How does a small protein hold on to a surface that mixes oily side chains with charged ones? Covering nonpolar groups releases water and is generally favorable, but covering a polar group costs energy unless it finds a new partner. Our target, the catalytic subunit of a crustacean molybdopterin synthase, poses this problem. Every structure and every effect on binding here comes from a prediction model's judgment, and none from measurement.

The target sequence is: MAGDEETGGITHIELTFSELSVSEATKIVSSAKCGAISLFVGTTRDVFENKTVVSLEYEAYEVMAQKEMKKLADEVRKQFPVENILIIHRLGNVKVCEASIIVGVSSVHRAEAMAATTFIMDRIKARVPVWKKEVYSDGTKNWKENKECNWRTQ

The starting binder, a 94-residue helical miniprotein, is: DEDLEEEILELIELLYELFEEVEENDSEELFQKLKELFYELARKFKGLFESLGDDGDDESGEKIFEKLEKIFLKLWRKYKKIEDKYEEKYEKRQ

Here is the predicted structure of the unmutated complex.
Amino acid sequence: MAGDEETGGITHIELTFSELSVSEATKIVSSAKCGAISLFVGTTRDVFENKTVVSLEYEAYEVMAQKEMKKLADEVRKQFPVENILIIHRLGNVKVCEASIIVGVSSVHRAEAMAATTFIMDRIKARVPVWKKEVYSDGTKNWKENKECNWRTQ
Amino acid sequence: DEDLEEEILELIELLYELFEEVEENDSEELFQKLKELFYELARKFKGLFESLGDDGDDESGEKIFEKLEKIFLKLWRKYKKIEDKYEEKYEKRQ
Repeated sequence: MAGDEETGGITHIELTFSELSVSEATKIVSSAKCGAISLFVGTTRDVFENKTVVSLEYEAYEVMAQKEMKKLADEVRKQFPVENILIIHRLGNVKVCEASIIVGVSSVHRAEAMAATTFIMDRIKARVPVWKKEVYSDGTKNWKENKECNWRTQ
Repeated sequence: DEDLEEEILELIELLYELFEEVEENDSEELFQKLKELFYELARKFKGLFESLGDDGDDESGEKIFEKLEKIFLKLWRKYKKIEDKYEEKYEKRQ
């Protein structure tokens, strides 16, 4: 519950159709109490066996996904002494090189933040109902758009 | 709504049969079919949940919602286990 009382730190859970911002995620998890922030940024790859993937189309049942992400954050707090936890997943069309997910955790020392981030990433795909479908285009256009991915130039 | 519930039950039955076949035959073709059917089910559950969520004050709807939520999450976890297996195979071929 982002922005709530300090008795557990901030837990920020978000599903958004907007482009993800590492800078904003970092600001949300920052704390004067913490000497470490661990971030995981999941990006779209174009690796494919016999076709070029242009983008991934992400869908979710938002209420259920938010509930499961919150449960996962609660489990992290029971197991790791961390301060702030952030999980943001992008929905809709996410082009190659663009970020689909950011997980951020802050803690006093780096080991706890890194362990908590790993714990979340190991479990999020299996527990959180966010799914993806490959979007194809003719090979020439898809390949060119992938190389000109806007995420890299921003 | 009653038609959607019937469609969901039929998809669930088909998915269980397909889960078994994919586990037994280790076929990428069967996995792609499973993936397509599972995403169809996920969209139908989403539609049903949104309909029930609009009537969140209904005591009967809230209990049905909880049961359907548990069923969907069980199926989701089963599917993701299979998907991880196929993603691991793809990485090994690389």

Each variant carries swaps in the binder and is compared with the parent sequence, the best design up to that point.

What happens with F38W+K46L, both in the binder's second helix? The starting design has no reliable placement on the target, so neither old residue has a known partner. The pair is predicted to strengthen binding and becomes the parent sequence. Trp38 now rests against the target's Trp131, and Leu46 against its Tyr61 and Trp131. A broader ring and an uncharged side chain plausibly suit this aromatic surface, though we cannot divide the credit.

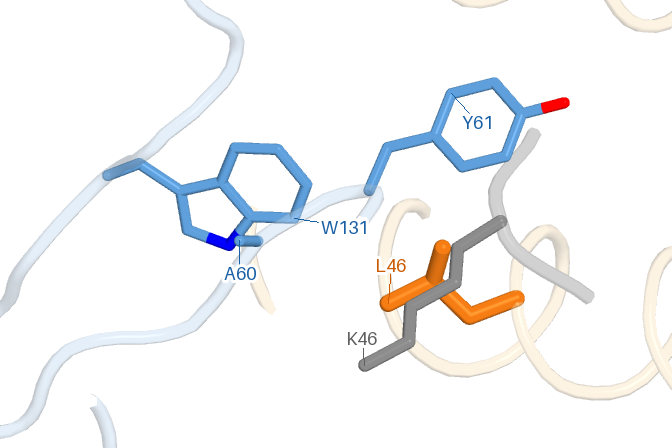
K46L beside the target's Ala60, Tyr61 and Trp131, with the old side chain gray, the new one orange and target residues blue. Only one of the repeated predictions is pictured each time, with dashes for its possible hydrogen bonds; the description keeps to bonds found in a majority of the models.

How much does a methyl group matter? A42G removes one from the second helix, where Ala42 touches the target's Trp131. By the model, this variant is less likely to bind, and it has no dependable pose. Glycine probably leaves a gap against the ring, and its flexibility may also loosen the helix.

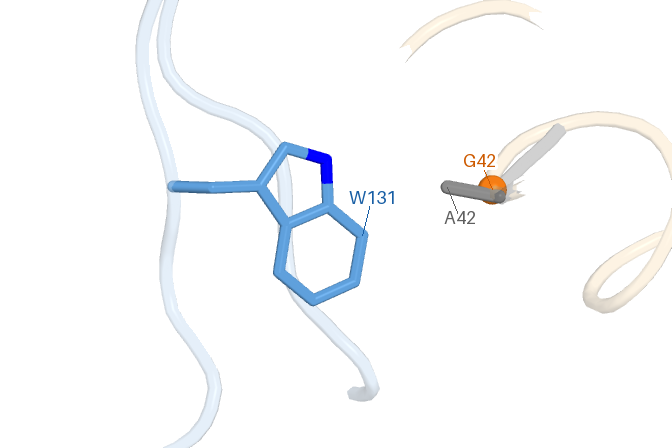
A42G in overlay, with the target's Trp131.

What about E69F+K80S, in the third helix? Glu69 hydrogen-bonds to the target's Tyr61 and also touches Met64, while Lys80 lies against the target's Lys125, close to both its positive charge and that of Lys132. Predicted binding weakens sharply, and no clear pose survives. Phenylalanine cannot keep the hydrogen bond, and serine has little reach, so either loss might outweigh any relief from charge repulsion.

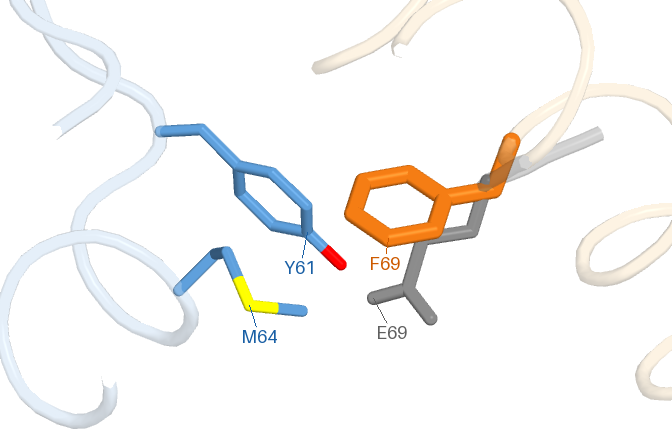
E69F in overlay, with the target's Tyr61 and Met64.

How does the third helix take F72H+Y90L? Phe72 contacts the target's Tyr61 and Trp131, and Tyr90 meets its Phe48. The variant is far less likely to bind, by the model, which cannot place it reliably. A polar histidine may be a poor neighbor for those two rings, although Leu90 could share the blame.

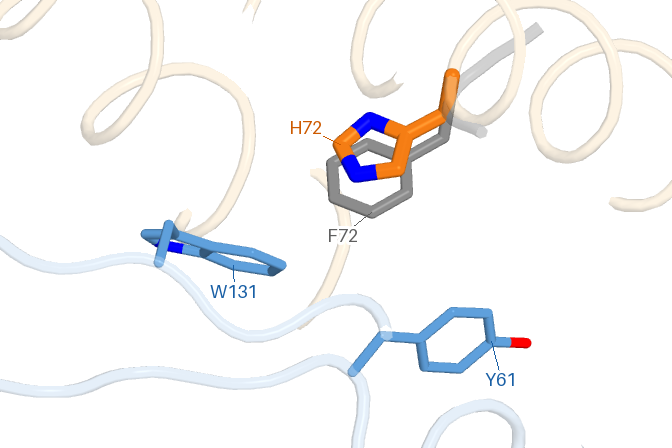
F72H in overlay, with the target's Tyr61 and Trp131.

And what of F49H alone, in the second helix, where Phe49 leans on the target's Tyr61? This swap is predicted to strengthen binding and joins the parent sequence. His49 keeps the contact, while the binder's Phe45 gains one with Tyr61 and its Phe72 loses one. Perhaps a smaller ring lets its neighbors settle differently around the tyrosine.

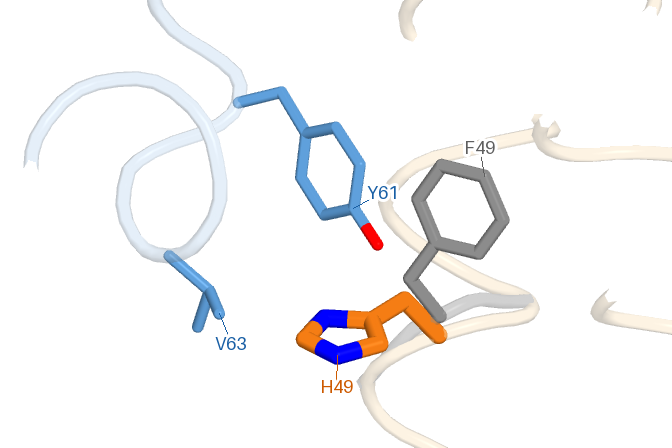
F49H in overlay, with the target's Tyr61 and Val63.

What follows from E7D+W38Y? Glu7, in the first helix, has no lasting partner, and Trp38 lies against the target's Trp131. The model predicts much weaker binding and finds no trustworthy pose. Position 38 is the likelier cause, since tyrosine offers less ring surface than tryptophan, but aspartate could also destabilize the first helix.

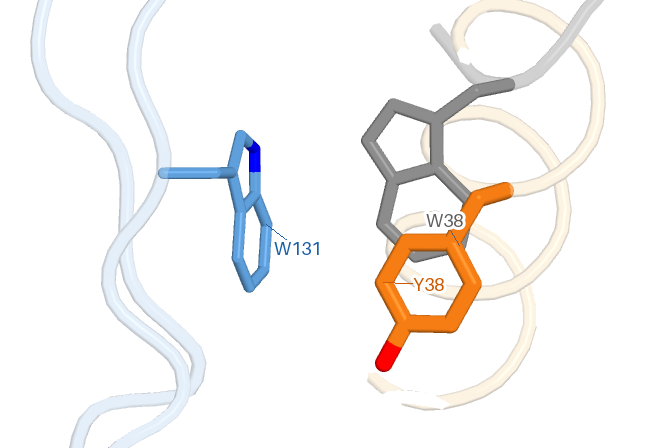
W38Y beside the target's Trp131.

Where does W76F+Y90R take us? In the third helix, Trp76 covers the target's stretch from Ala126 to Pro129, while Tyr90 by now makes no steady contact. This variant is more likely to bind, by the model, and is carried forward. Phe76 shifts its contacts along the target to Val128, Pro129, Val130 and Trp131, and Arg90 forms a salt bridge with the target's Glu49. A better nonpolar fit and a new charge pair could each contribute.

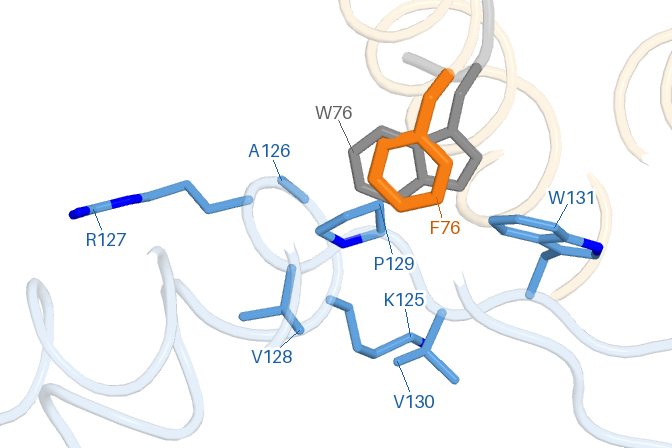
W76F beside the target's Lys125 through Trp131.

What would you expect of L46E+F76Y? Leu46 touches the target's Tyr61 and Trp131, and Phe76 sits along its Val128 through Trp131. The pair is predicted to weaken binding greatly, leaving no settled pose. Both swaps bring polar oxygen to largely nonpolar contacts, where it probably gives up water without finding a partner.

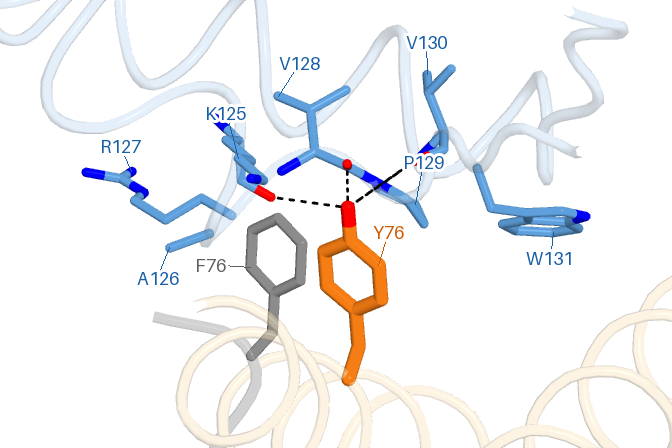
F76Y beside the target's Lys125 through Trp131.

Does K85H make a difference, given that Lys85 in the third helix has no regular partner? Predicted binding is essentially unchanged, and the parent sequence stays. His85 finds no partner either. Elsewhere the binder's Leu14 and Leu37 reach the target's Trp151, its Tyr39 reaches Trp143, and its Phe76 leaves Val130, with no net benefit.

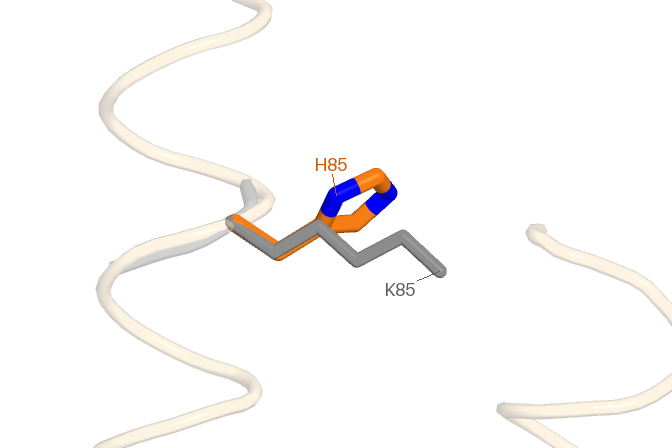
K85H in overlay, with no target residue near enough to draw.

How about Y39I+F76Q? Tyr39, in the second helix, hydrogen-bonds to the backbone of the target's Lys132 and lies along Lys132 and Lys133, while Phe76 covers the target's Val128 through Trp131. Binding becomes far less likely, by the model, and the pose is uncertain. Isoleucine cannot supply that hydrogen bond, and glutamine puts a polar amide on an oily patch. Either could be enough.

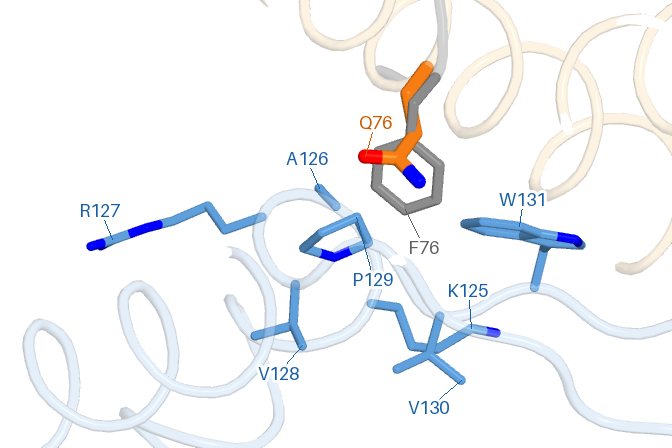
F76Q in overlay, with the target's Lys125 through Trp131.

What does F45Y+D84L do? Phe45, in the second helix, touches the target's Tyr61, and Asp84, in the third, makes a salt bridge with its Lys125. A large drop in binding is predicted. Yet Tyr45 adds a hydrogen bond to Tyr61, and Leu84 nestles against Lys125 and Ala126. The binder's Phe72 also regains Tyr61, while its Phe76 loses Val130. The missing salt bridge may be the cost, or the new hydroxyl may disturb the packing. Fresh contacts alone guarantee nothing.

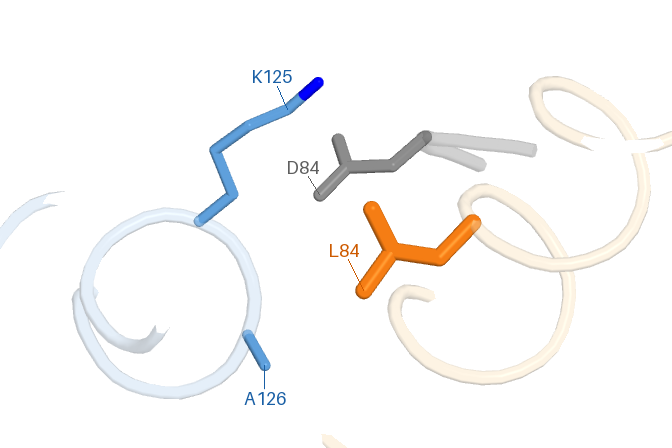
D84L beside the target's Lys125 and Ala126.

What happens in the third helix with F65Q+E69V? Phe65 only grazes the target's Tyr61, while Glu69 hydrogen-bonds to it. These swaps are predicted to weaken binding severely. Gln65 makes no steady contact, and Val69 still touches Tyr61 but cannot hydrogen-bond. Both replacements of Glu69 remove that bond, which suggests it matters, though neither comes alone.

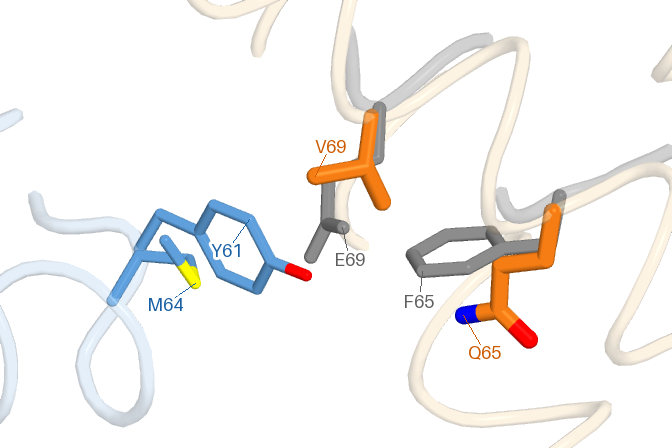
F65Q+E69V in overlay, with the target's Tyr61 and Met64.

How does E28Y+L73D fare? Glu28, in the second helix, just brushes the target's Glu49, and Leu73, in the third, fits against its Met64 and Pro129. By the model, the variant is much less likely to bind and has no definite placement. Aspartate is the stronger suspect, because methionine and proline offer nothing to balance its charge.

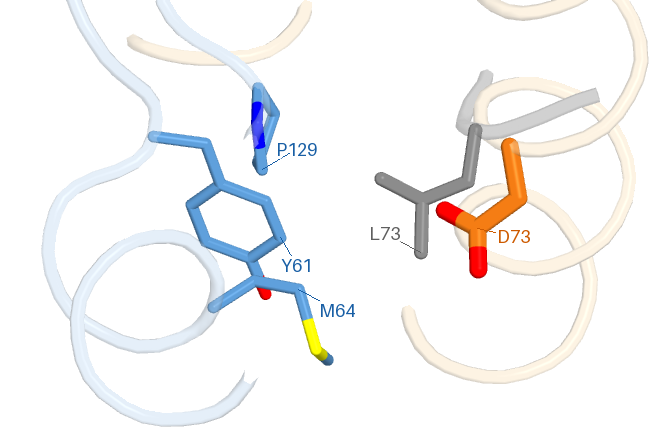
L73D in overlay, with the target's Tyr61, Met64 and Pro129.

What comes of R43M+E91D? Arg43, in the second helix, has no steady partner, and Glu91, late in the third, forms a salt bridge with the target's Arg45. Binding is predicted to strengthen, so both swaps enter the parent sequence. Asp91 keeps the bridge, Met43 remains without a partner, and the binder's Glu87 comes near the like-charged Glu134 of the target. These contacts do not explain the gain.

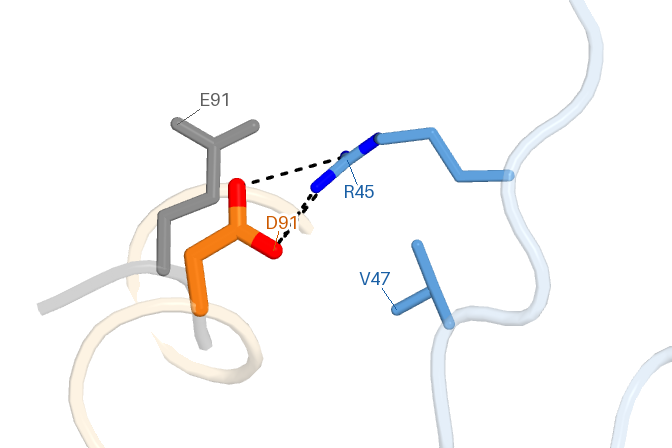
E91D beside the target's Arg45 and Val47.

And if we make E40K+L73M? Glu40, in the second helix, has no regular contact, while Leu73 touches the target's Met64 and Pro129. The variant is about as likely to bind as before, by the model, and is not kept. Met73 holds the same partners, so this position seems to accept another nonpolar chain. Lys40 gains a salt bridge to the target's Glu148, perhaps too exposed to water to count for much.

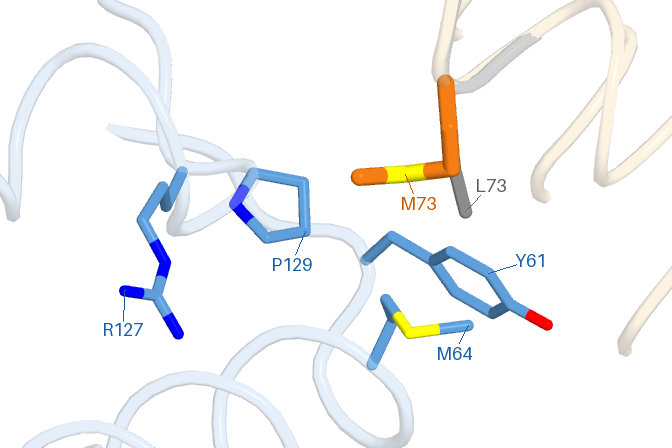
L73M in overlay, with the target's Tyr61, Met64, Arg127 and Pro129.

What about D54T+E62Q, which removes acids from the second and third helices, neither in steady contact with the target? Predicted binding holds about level, and the parent sequence stands. The new residues also lack partners, which probably explains the indifference, although the binder's Tyr39 picks up the target's Trp131 and its Phe72 picks up Tyr61.

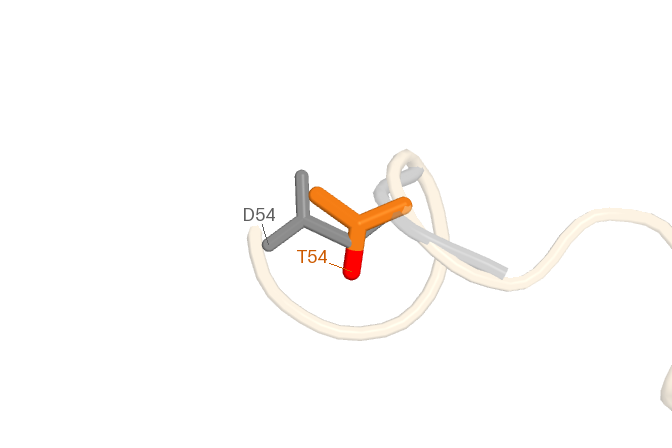
D54T in overlay, with no target residue near enough to draw.

The best design overall therefore carries F38W+R43M+K46L+F49H+W76F+Y90R+E91D. It is predicted to be far more likely to bind than the start, and its modelled interface is confident.

Its sequence is: DEDLEEEILELIELLYELFEEVEENDSEELFQKLKELWYELAMKFLGLHESLGDDGDDESGEKIFEKLEKIFLKLFRKYKKIEDKYEEKRDKRQ

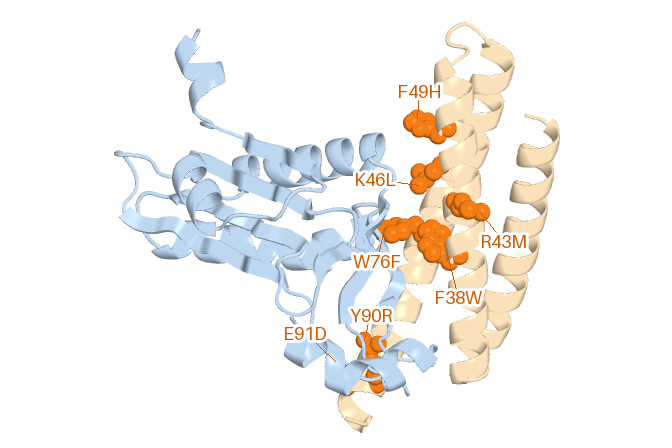
The whole final complex, with the target pale blue, the binder pale orange and side chains that differ from the start as orange spheres.

So what does this target want? The predictions favor close, mostly nonpolar cover from the second and third helices, bearing in mind that most swaps come in pairs. The target's Trp131 is met by the binder's Trp38, Ala42, Leu46 and Phe72, and its Tyr61 by Phe45, Leu46, His49 and Phe65. Binder position 73 suits leucine or methionine against the target's Met64 and Pro129, and position 76 suits phenylalanine along its Val128 through Trp131.

Around this core, the favored polar groups have specific partners. The binder's Glu69 hydrogen-bonds to the target's Tyr61, its Tyr39 to the Lys132 backbone, and its Gln94 to the Phe48 backbone. Binder acids face target bases: Asp84 with Lys125, Glu83 and Glu87 with Lys132, and Asp91 with Arg45. In return, the binder's Arg90 pairs with the target's Glu49 and Glu134, and its Lys35 with Glu134, though several of these pairings are never varied.

The predictions argue against glycine at binder position 42, a smaller ring at 38, charge at 46 or 73, and histidine at 72 or tyrosine or glutamine at 76. They also discourage trading the polar partnerships of Tyr39, Glu69 or Asp84 for nonpolar contact alone.